# Side chains at a minibinder's interface with Hfq

The surface this binder covered on Hfq, an RNA-binding protein from Bacillota, comprised an N-terminal loop and helix, an exposed strand edge and the C-terminal tail. Every binding verdict here came from a predicted interface, so structures and outcomes alike were computed, not measured.

Target sequence: MQNKINLQDNFLTRARRGKLNVTVFLMNGYQLRGVIAGFDPFVVVLMTDNKQQVIYKHAISTIVPERALELEAAVD

Starting binder: SPAERLEAYLRRSEEAIRRGDPDELVRLLEEAARELGPENARRLAREVVRMWLKIRGNFTFAFFDRINEVINQ

The predicted pose of the binder on its target:
């Protein structure tokens, strides 16, 4: 019912709301730094120096936040 | 008791996190789901993710997708 958990959404939501700086490591080894401005099921939008970068989630290996995050659990 | 067993899973999970062993973490979550049911597996998963972020400092998409699959089955 409402007990399904989406760890990716929880992380991305927390990072966006907190305006946390992150480093996005791509599968090809490149790195992008910025603030997560938005996301949907397929992309993450990263804001770097007032420019938007739309990154396909399939291209993302790892996101490293500047500070540790606590995930929100989906609860009733 | 289920609470004592959950605490044991948490200790084993923390050790695996410090080693950086995501395959062991997935195995532990699957074991906890079978032994203690999905509610307790979800509780364990939330703590595992919190510990991983605190100790390892990253969010690895493939790994967390595997955790999600185990706890939402």
């Amino acid at each position: 019912m409402q007990n399904k958990i989406n760890l990716q959404d929880n992380f991305l939501t927390r990072a966006r709301r907190g305006k946390l700086n992150v480093t996005v490591f791509l599968m090809n080894g490149y790195q992008l730094r910025g603030v997560i401005a938005g996301f949907d099921p397929f992309v993450v939008v990263l804001m770097t120096d007032n420019k938007q970068q739309v990154i396909y989630k399939h291209a993302i290996s790892t996101i490293v936040p500047e500070r540790a995050l606590e995930l929100e659990a989906a609860v009733d | 008791s289920p609470a004592e067993r959950l605490e044991a899973y948490l200790r084993r999970s923390e050790e695996a996190i410090r080693r950086g062993d995501p395959d062991e973490l997935v195995r532990l979550l699957e074991e906890a789901a079978r032994e203690l049911g999905p509610e307790n597996a979800r509780r364990l998963a939330r703590e595992v993710v919190r510990m991983w972020l605190k100790i390892r400092g990253n969010f690895t998409f493939a790994f967390f997708d595997r955790i999600n699959e185990v706890i939402n089955q």

In the 73-residue starting binder, Phe59 in a loop and Phe61 on helix 4 made backbone hydrogen bonds to Hfq's strand at Ile63 and Ser61. The rest of helix 4 followed the target's N-terminal segment, while helix 3 reached its tail.

## The helices and the loop between them

The first trial put tyrosine in place of Arg42, phenylalanine in place of Leu53, tyrosine in place of Phe64 and histidine in place of Asn72. Should these swaps be adopted, the prediction ran, Hfq would be held far more weakly.

Phe53 reached beyond target Leu71 to Phe11, Pro65 and Leu69, and both tyrosines added contacts. However, hydrogen bonds vanished from binder position 72 to Hfq's Ile5 backbone and from binder Asn68 to its Leu7 backbone. The added bulk may have unseated helix 4.

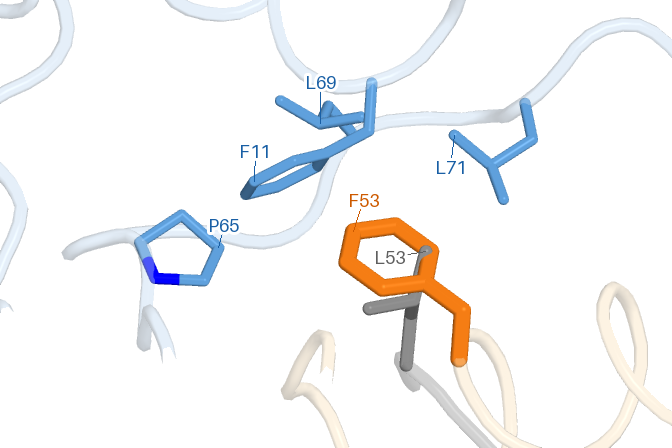
Phenylalanine (orange) in place of Leu53 (gray), with target Phe11, Pro65, Leu69 and Leu71 in blue. Throughout, dashed lines are the polar contacts of just the one model drawn; the text follows the consensus of the predictions, so the two can differ.

For the variant with arginine in place of Phe61 and threonine in place of Asp65, predicted binding strength shrank sharply. The phenyl ring had rested against Hfq's Gln8, Lys57, Ile60 and Ile63. Arginine hydrogen-bonded to the target backbone but packed only against Gln8, suggesting that a charged group was a poor match for the isoleucines. Thr65 gave up only a faint contact.

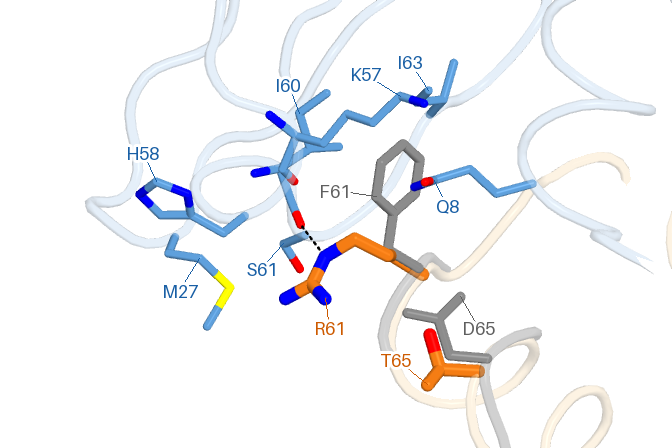
Arginine in place of Phe61 and threonine in place of Asp65, with target Gln8, Lys57, Ile60 and Ile63.

Next came leucine in place of both Gly57 and Phe59, histidine in place of Thr60 and methionine in place of Asn72. There was reason to expect that these made binding much weaker. Leu59 kept the strand pairing but lost the ring's contact with target Leu7, and Met72 dropped the hydrogen bond to Hfq's Ile5 backbone. Either loss could have outweighed the new contacts around target Gln8.

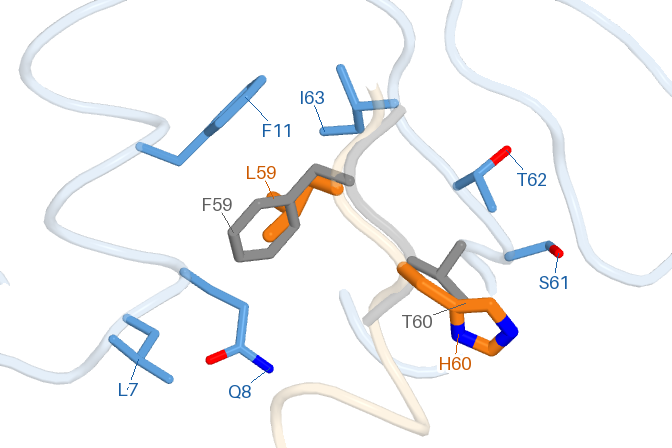
Leucine in place of Phe59 and histidine in place of Thr60, with target Leu7, Phe11, Thr62 and Ile63.

It seemed from the modelling that aspartate in place of Gly57, arginine in place of Phe59, proline in place of Thr60 and glutamate in place of Asn68 left affinity far lower. No reliable bound arrangement emerged. Plausibly, arginine was unsuited to Hfq's nonpolar Leu7 and Phe11, or proline distorted the strand-pairing loop.

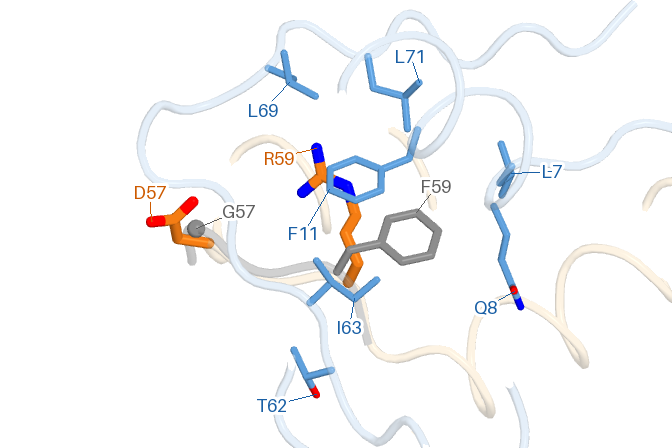
Arginine in place of Phe59 and aspartate in place of Gly57, with target Leu7, Phe11 and Ile63.

The next swaps were alanine in place of Arg42 and glutamate in place of Arg46. The predicted effect was a looser hold. These helix 3 arginines had leaned on target Ile5 and Ala73 respectively, whereas their replacements only grazed Ile5. Shorter reach may have mattered, as may a negative charge near Hfq's acidic tail.

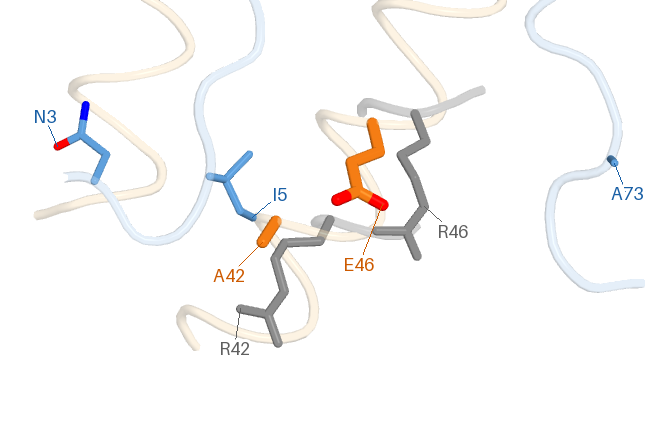
Glutamate in place of Arg46 and alanine in place of Arg42, with target Asn3, Ile5 and Ala73.

## Around the target's N-terminal helix

Should the binder take tryptophan in place of both Arg50 and Asn68, methionine in place of Lys54 and glutamine in place of Asn58, Hfq was expected to be held much more weakly. The complex could not be modelled with confidence. Positions 50 and 54 had lacked steady contacts, so the likelier culprit was the bulky indole at 68, where a small amide had bonded to the backbone of target Ile5 and Leu7.

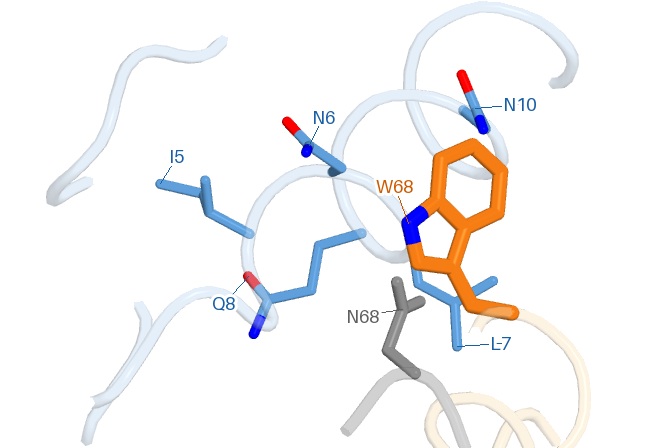
Tryptophan in place of Asn68, with target Ile5, Asn6, Leu7 and Gln8.

For the variant with tyrosine in place of both Arg46 and Phe59, leucine in place of Phe64 and histidine in place of Asn68, computed binding strength fell steeply. Tyr46 gained contacts along Hfq's tail, but Tyr59 no longer packed against target Leu7, Leu64 made no lasting contact, and His68 lost the amide's hydrogen bonds. Gains at the rim apparently could not repay losses at the centre.

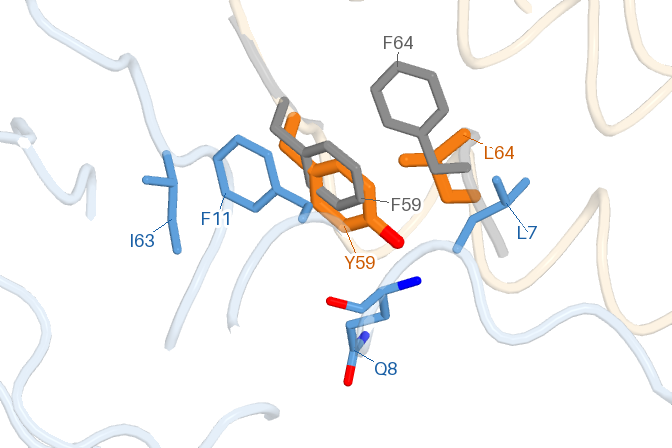
Tyrosine in place of Phe59 and leucine in place of Phe64, with target Leu7, Gln8, Phe11 and Ile63.

There was reason to expect that lysine in place of Arg46 and glutamine in place of Phe61 made binding far weaker. The binder's placement was too uncertain to read contacts from. Since lysine preserved the charge, suspicion fell mainly on removing the ring from beside Hfq's Ile60 and Ile63.

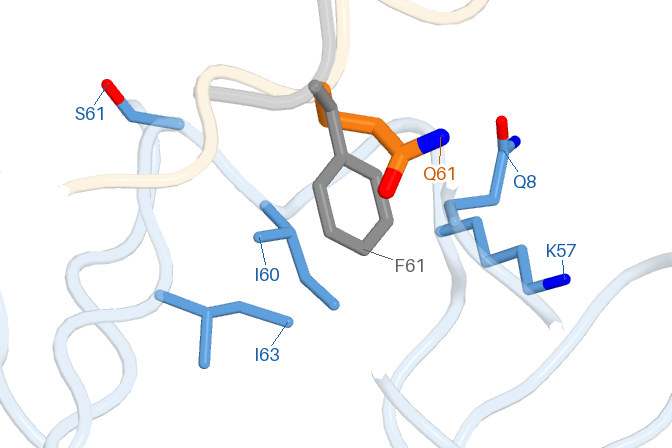
Glutamine in place of Phe61, with target Gln8, Lys57, Ile60 and Ile63.

It seemed that glutamine in place of Arg46 and tyrosine in place of Phe61 left predicted affinity much lower. Tyr61 retained phenylalanine's contacts, while Gln46 let go of target Ala73. Elsewhere, hydrogen bonds to Hfq's Thr62 and Ile5 were lost and others to its Gln8 appeared. These shifts hardly explained so large a drop, though burying a hydroxyl may have been costly.

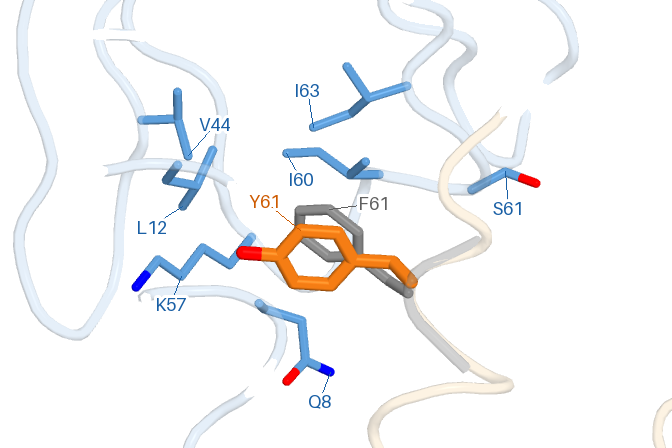
Tyrosine in place of Phe61, with target Gln8, Leu12, Val44, Ile60 and Ile63.

The following trial put phenylalanine in place of Gly57 and glutamate in place of Asp65. Its computed effect was to loosen the binder's hold. Phe57 reached target Ala68 and Glu65 bonded to target Gln8, but binder Val49 left Hfq's Leu71, and hydrogen bonds to its Thr62 and Ile5 again disappeared. The loop may have needed glycine's backbone freedom.

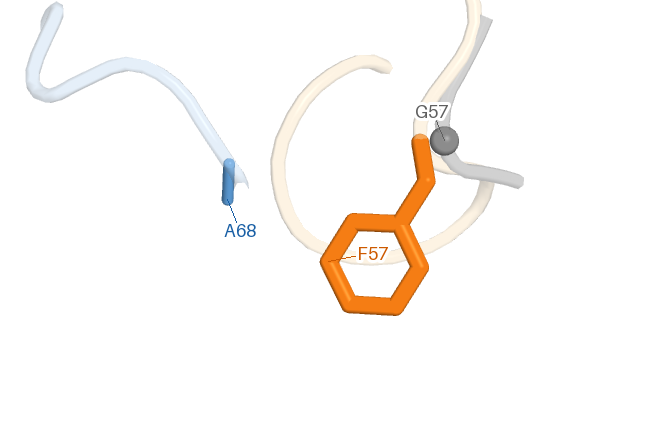
Phenylalanine in place of Gly57, with target Ala68.

Should isoleucine be adopted in place of Val49, along with histidine in place of Phe59, leucine in place of Phe64 and glutamate in place of Asn68, the forecast was a far weaker grip. No trustworthy complex resulted. Every replaced residue had at least brushed target Leu7, so its nonpolar surroundings may have been disrupted. The starting binder remained the best design so far.

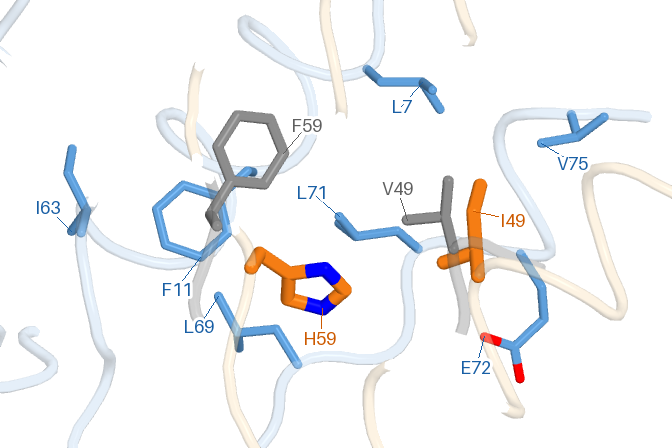
Histidine in place of Phe59 and isoleucine in place of Val49, with target Leu7, Phe11 and Leu71.

For the variant with aspartate in place of Thr60 and glutamine in place of Asn68, predicted binding strength grew. Gln68 kept the hydrogen bond to Hfq's Leu7 backbone, gave up the one to its Ile5, and lay against its Ile5 and Asn6. Asp60 touched target Thr62 without threonine's hydrogen bond, and binder Asp65 gained a bond to target Gln8.

A longer neutral amide may have fitted this stretch of backbone better, although neither swap was tested alone. Both were carried forward in the best design so far.

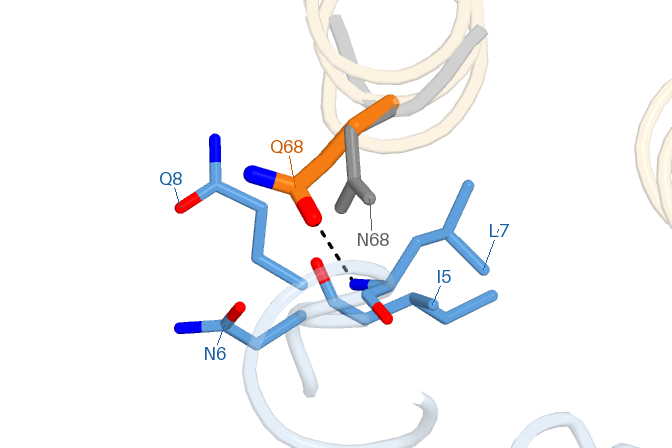
Glutamine in place of Asn68, with target Ile5, Asn6, Leu7 and Gln8.

## Helix 3 and its surroundings

That design then received valine in place of Leu25, isoleucine in place of Val49, glutamine in place of Arg56 and arginine in place of Glu69. There was reason to expect stronger binding from the combination.

Only position 49 made steady contact with Hfq. Valine had by then been touching just target Leu7, whereas isoleucine, a carbon larger, spanned target Leu7 and Leu71. Better hydrophobic filling was a plausible cause, though the same swap had not rescued the earlier variant containing it, and the others could have acted indirectly. All four were kept.

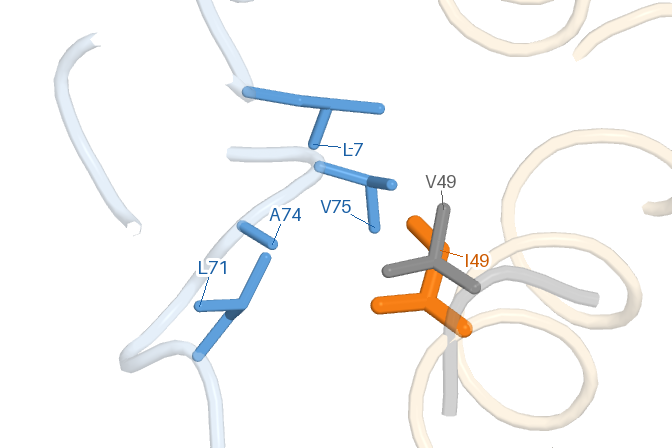
Isoleucine in place of Val49, with target Leu7, Leu71, Ala74 and Val75.

It seemed that isoleucine in place of Arg50 and alanine in place of Phe61 left modelled affinity far below that of the best design so far. No dependable binding geometry was found. Arg50 had lacked a steady partner, so the simplest inference was that a methyl group could not fill the ring's space beside Hfq's strand.

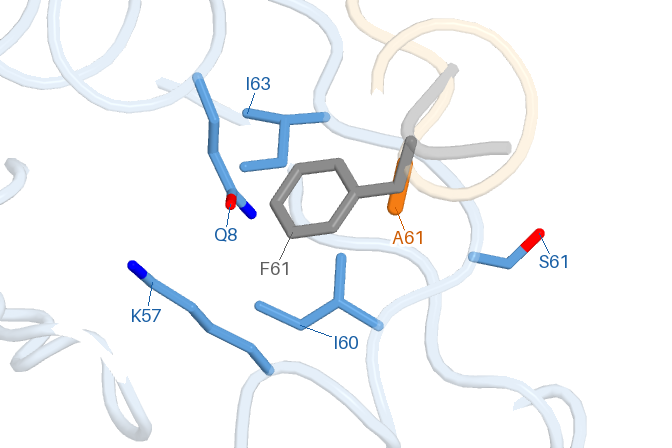
Alanine in place of Phe61, with target Gln8, Lys57, Ile60 and Ile63.

Another trial combined glycine in place of Arg42, alanine in place of Leu53, tyrosine in place of Phe59 and valine in place of Ile71. The expected effect was a much looser hold, and the binder could not be placed reliably. Leu53 had covered target Leu71, and Ile71 had met target Ile5 and Val75, so trimming them probably removed useful packing. The hydroxyl at 59 and a glycine within helix 3 may also have hurt.

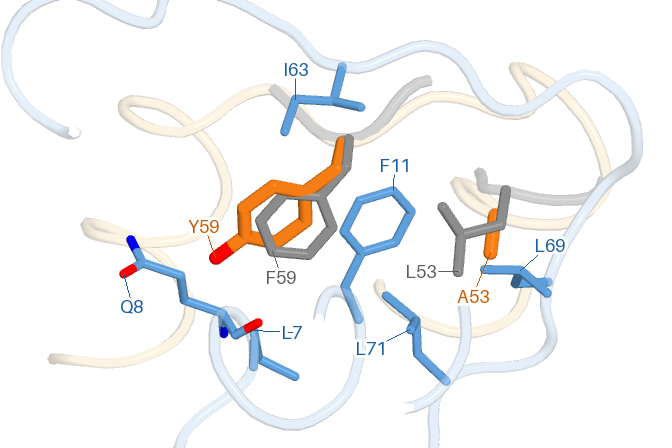
Tyrosine in place of Phe59 and alanine in place of Leu53, with target Leu7, Phe11 and Leu71.

Should the best design so far take valine in place of Pro2, glycine in place of Asn40, leucine in place of Ala41 and arginine in place of Lys54, Hfq was predicted to be held more tightly. None of these positions touched it steadily, before or after.

Elsewhere, binder Arg46 and Arg50 gained contact with target Glu72, and Phe59 with target Leu71, while Gln68 left target Asn6. The helices may have settled differently, but the contacts did not show which swap was responsible. All four were retained.

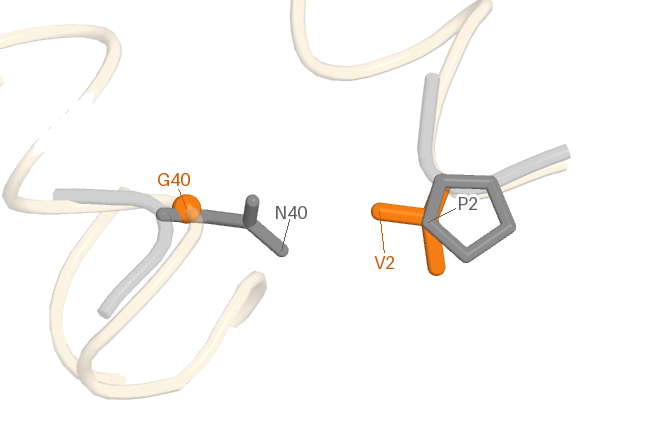
Valine in place of Pro2 and glycine in place of Asn40, with no target residue near enough to draw.

## The interface as a whole

That trial gave the best design overall, with predicted binding far better than at the start. It carried Asp60 and Gln68, then Val25, Ile49, Gln56 and Arg69, and finally Val2, Gly40, Leu41 and Arg54.

Final binder: SVAERLEAYLRRSEEAIRRGDPDEVVRLLEEAARELGPEGLRRLAREVIRMWLRIQGNFDFAFFDRIQRVINQ

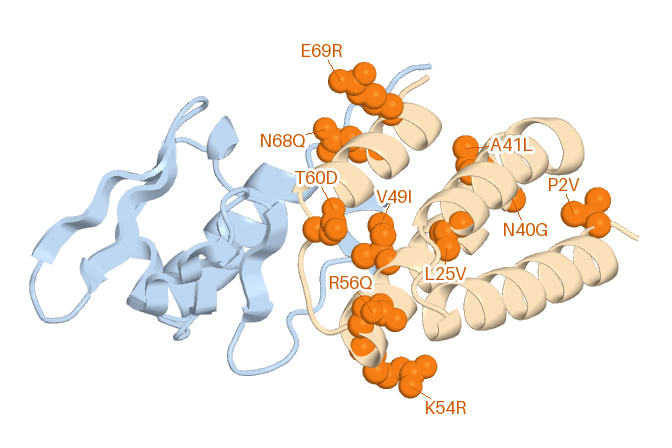
The final complex, with Hfq pale blue, the binder pale orange and side chains that differ from the start as orange spheres.

The predictions favored phenylalanine at binder positions 59 and 61, with the backbone paired to Hfq's strand. The first ring covered target Leu7, Gln8, Phe11 and Leu71, and the second lay against target Gln8, Lys57, Ile60 and Ile63. Every variant that replaced either, even with tyrosine, fared far worse, though always alongside other swaps.

Around those rings, the favored binder had neutral amides, Gln68 and Asn72, bonding to Hfq's N-terminal backbone, and aliphatic side chains at 49, 53 and 71 covering target Leu7, Leu71 and Ile5. It also kept Arg46, which ended up against target Glu72 and in a salt bridge with target Asp76. The predictions argued against polar or smaller replacements for the two rings, aromatic or acidic residues at 68, and extra bulk that won contacts at the rim while disturbing those around Hfq's Leu7.